# Shaping a minibinder for allophanate hydrolase

A tryptophan stands out at this site on bacterial allophanate hydrolase, set in a helix just beyond a proline-bearing loop. An 89-residue minibinder lies across both.

The target sequence: MVCGAHLAGQPLNWQLTERGATLKAKTTTAPNYRMYALAGGPPLRPGLILDKDNGDTIDVEVWSVPTQHFGSFVAGIPAPLGIGKITLADGSQVAGFICEPYGIEDAQDITHLKGWRAYLASLK

The starting binder: GPPLSLPAAGERIFSPAFVANFREINRQAEEDPDSPYGKYFPAILGAALAERMQQYRVPPAIQEEVRRIVETSKDFDEVRARVMALLNA

Structure prediction before any mutation:
């Protein structure tokens, strides 16, 4: 599960496709996540955090990554991001990007935009 | 282990996946120059190339020239052509 720079058409998508990954679904998270625009880059990246009380659905893509290449993909993920369990709208769980809490300290909350592509479209 | 030859490093750096991805980002940047991709395309491409050249142990002098190529080229295809010419020299 990816929600930012690894989405199809985004700057880091090649890290998935070079590994032979294939798009399996365009869907949303369950309605208990918040999304932040993290400091840093290039490229800009979002941070996704579970919030059971004040969450929303976030637009995501599910990619199938060949098992022999998953470890190297994970090793390339910079702090404060990591891989955790994400609940999708259909109730299933997938490995997906999460953000450590310290990573949002200077980040803009963009949950109301419900997805990374909408956030990028809002920038001028 | 010993580093790849510069031409071989170039082929690894500009993999089909990398090329397809950055042609698409380039197209988006040209379509909307005021978007984040339009404004920051050289920085995004430069950072990706820097990471890959370091991975394949491209000499620092060549990495510096690649930064200049990124800054002075009109689009991704020109960057690719000039960088490959440099690596094949």
């Amino acid at each position: 599960m990816v929600c930012g720079a690894h989405l199809a058409g985004q700057p880091l998508n090649w890290q998935l496709t070079e590994r032979g990954a294939t798009l399996k679904a365009k869907t949303t998270t369950a309605p208990n996540y918040r999304m932040y625009a993290l400091a840093g880059g290039p490229p800009l990246r979002p941070g996704l955090i579970l919030d059971k009380d004040n969450g929303d659905t976030i637009d995501v893509e599910v990619w199938s990554v060949p098992t022999q290449h998953f470890g190297s993909f994970v090793a390339g993920i910079p702090a404060p991001l990591g891989i955790g369990k994400i609940t999708l709208a259909d109730g299933s769980q997938v490995a997906g990007f999460i953000c450590e809490p310290y990573g949002i300290e200077d980040a803009q909350d963009i949950t109301h935009l419900k997805g990374w592509r909408a956030y990028l479209a809002s920038l001028k | 282990g010993p580093p790849l030859s510069l031409p071989a490093a170039g082929e690894r750096i500009f993999s089909p996946a990398f090329v397809a991805n950055f042609r698409e980002i380039n197209r988006q940047a040209e379509e909307d120059p005021d978007s984040p991709y339009g404004k920051y395309f050289p920085a995004i491409l430069g950072a990706a190339l820097a990471e890959r050249m370091q991975q394949y142990r491209v000499p620092p002098a060549i990495q510096e020239e690649v930064r200049r190529i990124v800054e002075t080229s009109k689009d991704f295809d020109e960057v690719r052509a000039r960088v490959m010419a440099l690596l094949n020299a």

Nothing here is measured in a laboratory: every structure is computed, and each effect is judged by how a prediction model scores the interface. Each mutant is compared with the parent, the best design so far. Residues belong to the binder unless marked as the target's.

## Helix 2 and the edge of the interface

Problem: F22, in helix 2, only grazes target P11 and W14. What does F22Y do?

Solution: It is predicted to strengthen binding, and this mutant becomes the parent. Y22 packs against target P11 and hydrogen-bonds to its backbone, although I25 loses contact with target Q10. The added hydroxyl probably anchors a ring that had little hold before.

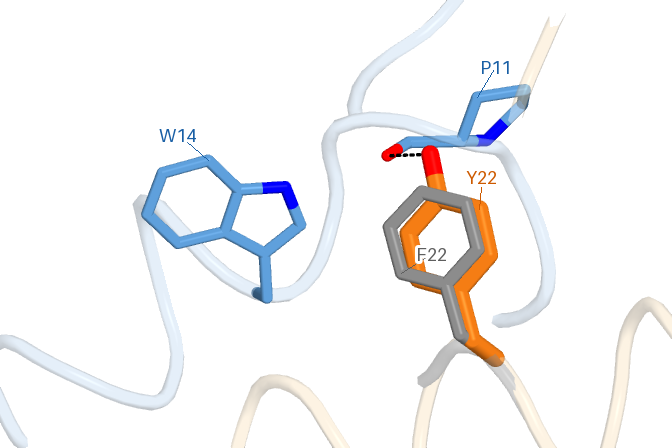
F22Y beside target P11 and W14, with the old side chain gray, the new one orange and target residues blue. Throughout, dashed lines are the polar contacts of just the one model drawn; the text goes by what most predictions agree on, which may be fewer bonds.

Problem: Q28, in helix 2, hydrogen-bonds to the backbone of target G9, while loop residue D34 brushes target K124. How do Q28N and D34E fare together?

Solution: The score hardly moves, so the parent stays. The shorter N28 has no lasting target contact, E34 still brushes the lysine, and N21 stops packing on target N13. The bond to target G9 seems dispensable, at least in this pairing.

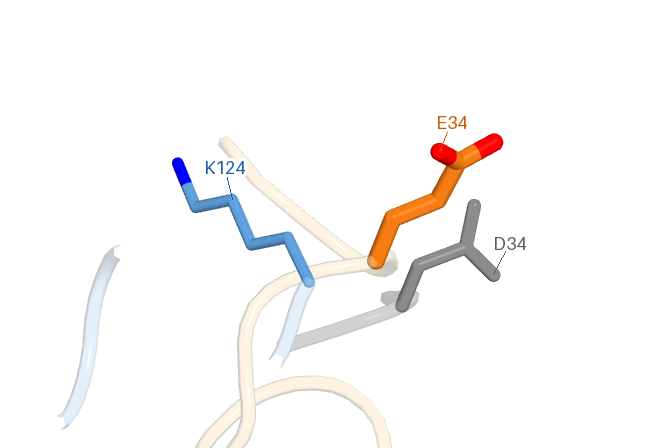
D34E near target K124.

Problem: K39, in helix 3, packs on target K124 and hydrogen-bonds to its backbone. Does K39R change anything?

Solution: Predicted binding is about the same, and K39 is retained. R39 bonds to the backbone of target L123 instead, and D32 gains a salt bridge with target K124. One set of polar contacts apparently replaces another of similar value.

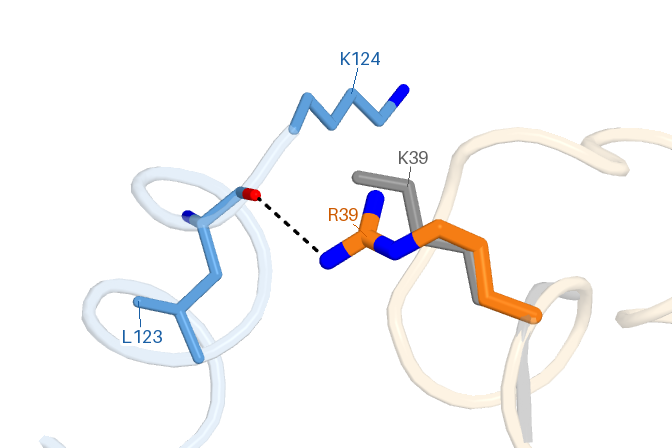
K39R with target L123 and K124.

Problem: Q54, in helix 3, makes no consistent contact with the target. What follows from Q54D?

Solution: The mutant is level with the parent by the score and is set aside. D54 also lacks a steady partner, which likely explains why the new charge matters little.

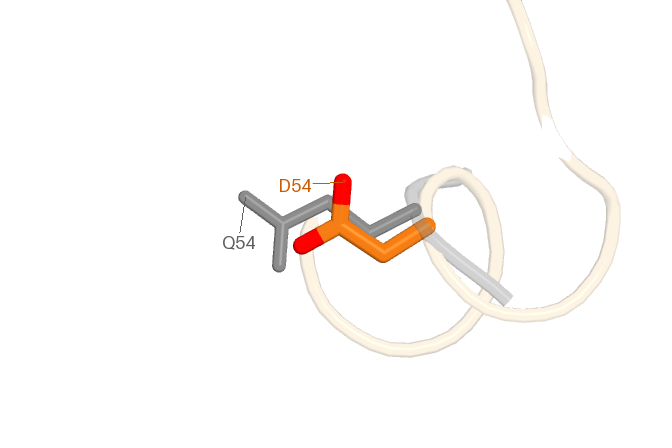
Q54D, with no target residue close enough to draw.

Problem: D34 sits just within reach of target K124. What about D34E alone?

Solution: The model sees no real difference, and the parent stands. E34 keeps the negative charge and the faint contact. The salt bridge between D32 and target K124 appears again, without evident benefit.

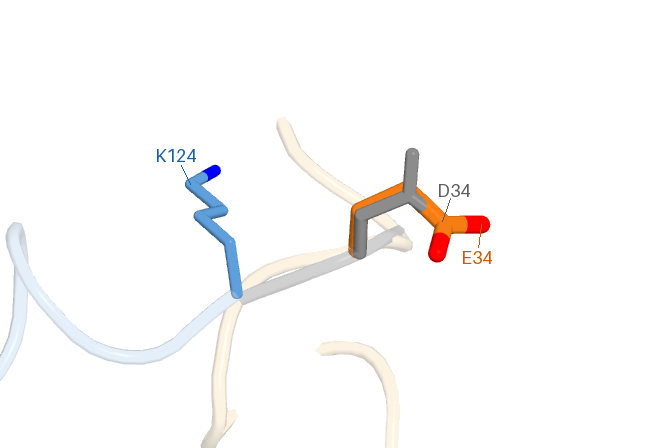
D34E alongside target K124.

Problem: I25, in helix 2, rests on target P11, and D34 skims target K124. What happens with I25L plus D34E?

Solution: Predicted binding is essentially unchanged, and neither substitution is kept. Both contacts persist. Leucine matches isoleucine in size and hydrophobicity, so it plausibly covers the proline equally well.

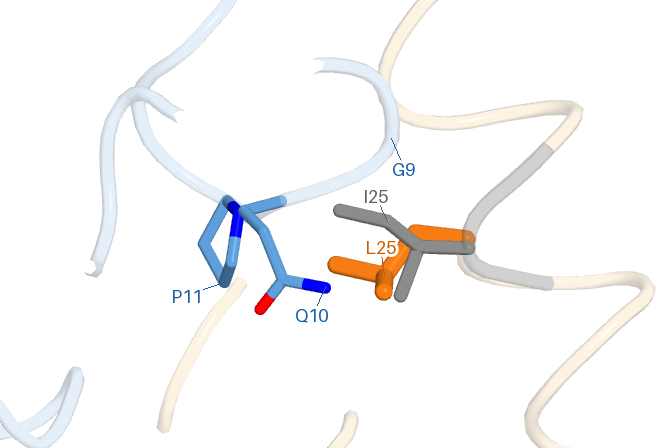
I25L facing target G9, Q10 and P11.

## Around the target's two helices

Problem: P36, in helix 3, packs against target L123. How does P36V compare?

Solution: This mutant is more likely to bind, by the model, and takes over as parent. V36 packs on the same leucine, while N21 loses its packing on target N13. The contacts alone do not explain the gain; a branched hydrocarbon may simply fit the leucine better than a rigid ring does.

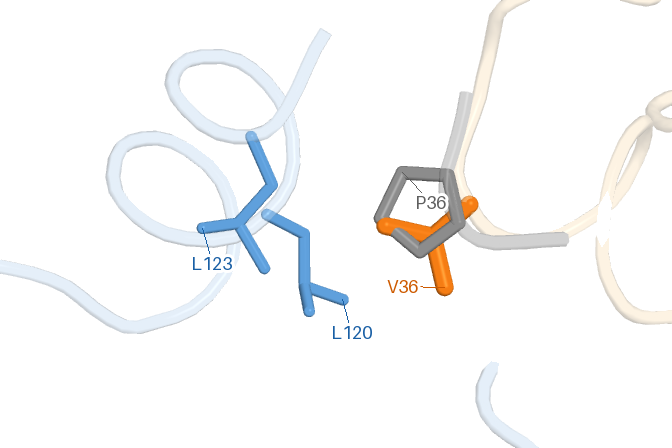
P36V with target L120 and L123.

Problem: V36 now lies against target L123. What is the effect of V36S?

Solution: It is predicted to weaken binding, so valine stays. The small, polar serine scarcely reaches the leucine. Taken with proline and valine, this suggests that the position needs a nonpolar surface.

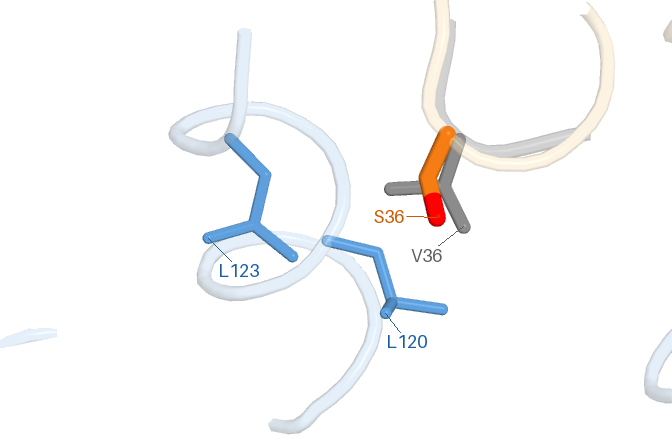
V36S near target L120 and L123.

Problem: A17, in helix 2, nestles against target T17 and E18. Where does A17T lead?

Solution: The mutant is inferior by the score and is dropped. The new threonine packs only on target T17, and N21 loses its hydrogen bond to the backbone of target N13. E51 gains packing on target W14 and a hydrogen bond to target Q15, but these do not compensate. The branched side chain may nudge the two helices out of their close fit.

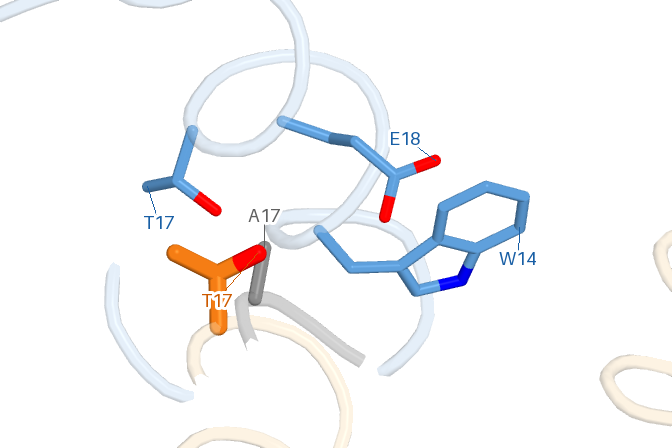
Binder A17T opposite target W14, T17 and E18.

Problem: L4, in a loop, has no regular target contact. Y37, in helix 3, hydrogen-bonds to target Q10 and packs on target P11. What do L4P and Y37F do together?

Solution: The pair is superior by the score, and both substitutions pass into the new parent. F37 gives up the hydrogen bond and packs on both target Q10 and P11, while P4 stays clear of the target. A wholly nonpolar ring may suit this spot, but neither substitution is tested alone, so the credit cannot be divided.

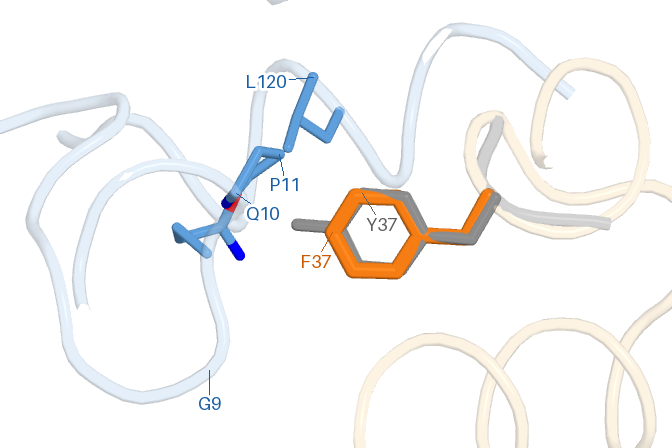
Y37F among target G9, Q10, P11 and L120.

Problem: Loop residue D34 still only brushes target K124. How does D34N fare?

Solution: Predicted binding weakens sharply, and the parent is kept. The binder shifts its pose, although N34 retains a marginal contact with the lysine. Since glutamate is tolerated here and asparagine is not, the negative charge may matter, perhaps for shaping the loop. So faint a contact does not itself explain the loss.

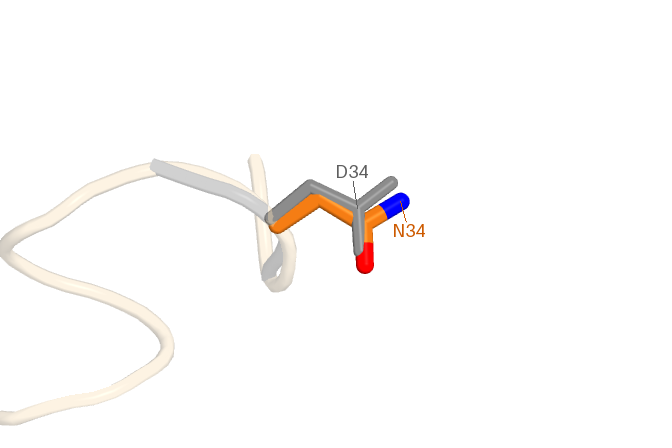
D34N, with the old binder laid onto the new pose and no target residue close enough to draw.

## Along the target's proline loops and tryptophan

Problem: N21, in helix 2, hydrogen-bonds to the backbone of target Q10, N13 and W14, and packs on that tryptophan. E51, in helix 3, grazes target Q15. What comes of N21Y with E51S?

Solution: The mutant is far less likely to bind, by the model, and is discarded. No reliable binding arrangement emerges. A bulky tyrosine probably cannot reproduce the compact amide's hydrogen bonds, though E51S may contribute too.

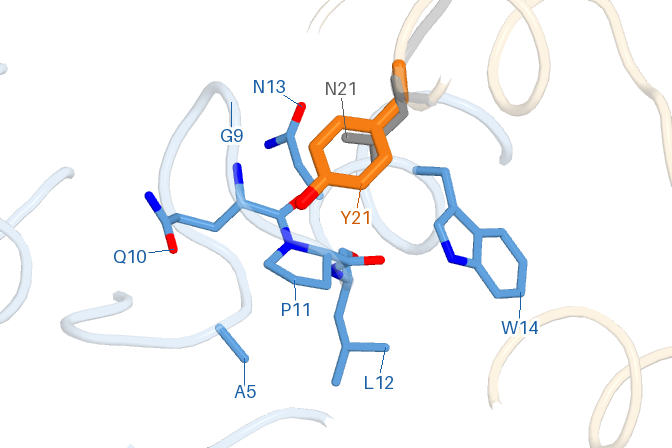
N21Y laid onto the parent's pose, near target Q10, P11, N13 and W14.

Problem: I25 packs on target P11 from within helix 2. What does I25P do?

Solution: It is predicted to weaken binding greatly, so I25 remains. The model cannot place the binder with confidence. Unlike isoleucine or leucine, proline lacks a backbone NH, and it probably distorts the helix that also carries N21 and Y22.

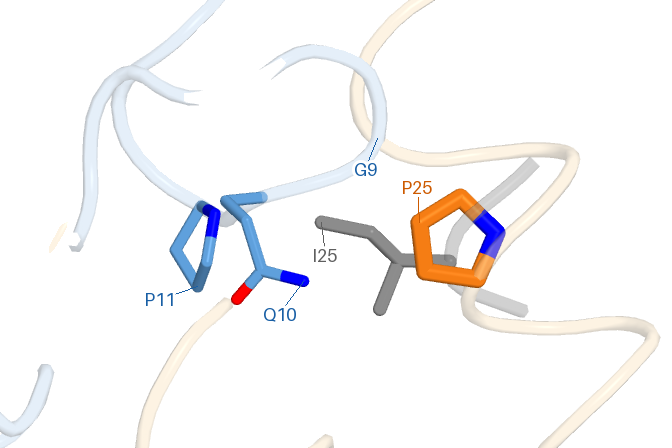
I25P laid onto the parent's pose, beside target G9, Q10 and P11.

Problem: I44 meets target P11 from helix 3. How does I44M compare?

Solution: By the score it is inferior, and isoleucine is kept. M44 still packs on the proline, and V36 even gains contact with target L120, so the contacts offer no clear reason. Flexible methionine may make a less snug partner.

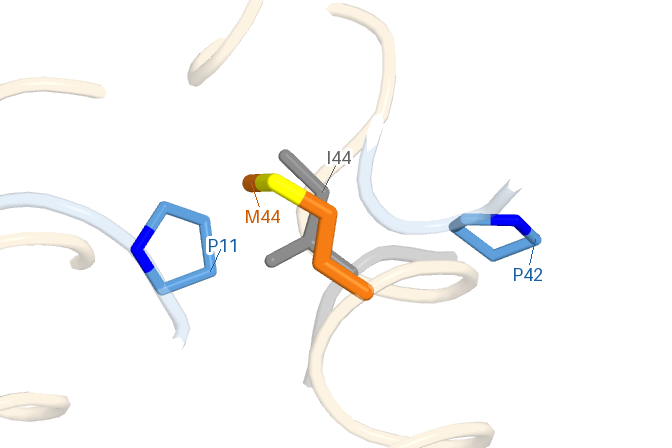
I44M with target P11 and P42.

Problem: F18, in helix 2, packs against target W14. What happens with F18W?

Solution: The model finds this mutant much less likely to bind, and the parent stands. Its placement on the target becomes uncertain. The larger indole probably overfills a space that accommodates a phenyl ring.

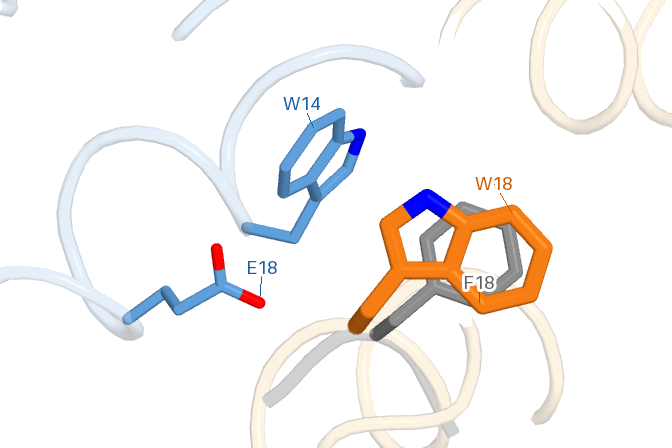
Binder F18W laid onto the parent's pose, facing target W14 and E18.

Problem: In helix 3, I44 rests on target P11 and A47 on target P42. What about I44R with A47M?

Solution: The pair is far inferior by the score, and neither is adopted. The model settles on no trustworthy pose. Burying a charge against proline could be costly, as could crowding the alanine's space, and this mutant cannot separate the two.

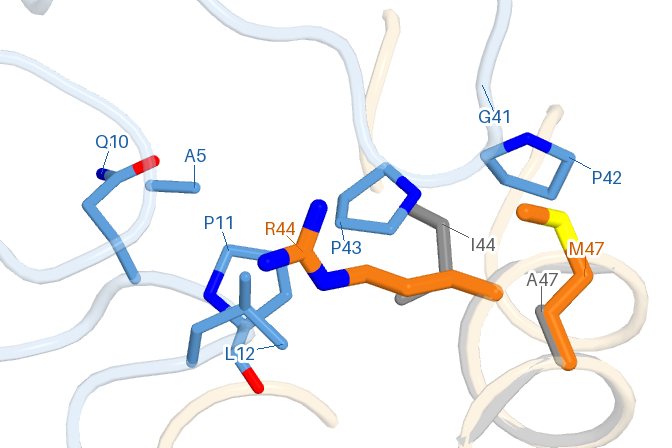
I44R and A47M laid onto the parent's pose, around target P11, L12 and P42.

Problem: A47 touches target P42 with a single methyl group. What is the effect of A47W?

Solution: Predicted binding weakens, so alanine stays. Yet W47 packs on target L12, P42 and P43 and hydrogen-bonds to the backbone of target P42. These added contacts do not account for the result; the bulk may strain the fit elsewhere.

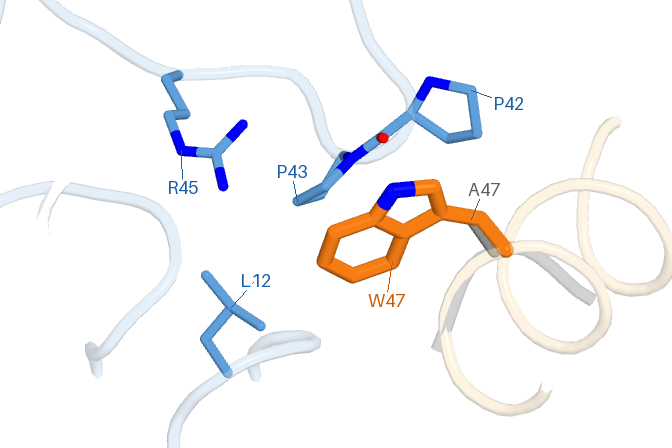
A47W beside target L12, P42, P43 and R45.

Problem: In the current parent, K39 only skims target L123 and K124. How does K39R fare in this setting?

Solution: The score is again about even, and lysine is retained. R39 merely brushes target K124, suggesting that either basic residue serves at this edge.

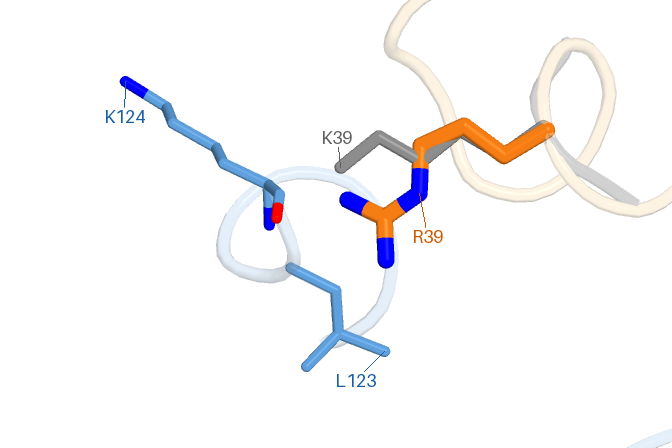
K39R near target L123 and K124.

## The whole interface

The best design carries L4P, F22Y, P36V and Y37F. It is far superior to the starting binder by the score, and its interface is predicted with confidence.

Its sequence: GPPPSLPAAGERIFSPAFVANYREINRQAEEDPDSVFGKYFPAILGAALAERMQQYRVPPAIQEEVRRIVETSKDFDEVRARVMALLNA

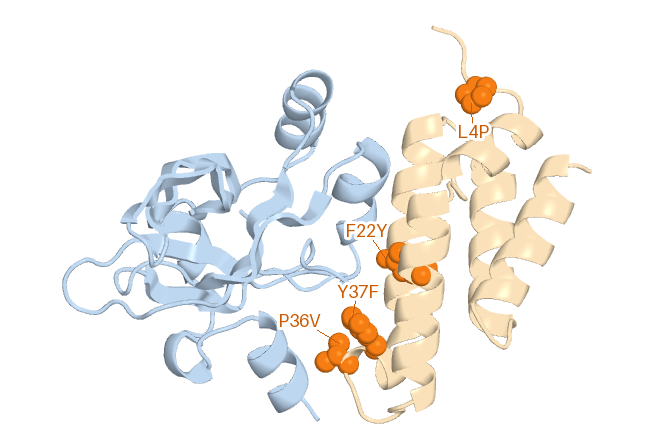
The final complex, with the target pale blue, the binder pale orange and the side chains that differ from the start as orange spheres.

The predictions favor surrounding target P11 with uncharged side chains: tyrosine at 22 to reach its backbone, isoleucine or leucine at 25, isoleucine at 44, and an aromatic ring at 37, where phenylalanine arrives together with L4P. At target W14 they favor F18 for packing and a compact N21 for backbone hydrogen bonds. R52 also packs there and joins S15 in engaging target E18, though neither is varied.

Elsewhere, the model prefers valine at 36 against target L123, alanine at 17 and 47, and an acidic residue at 34. It disfavors extra bulk at 17, 18 and 47, a small polar residue at 36, methionine at 44 and proline at 25, even where the substitution adds contacts.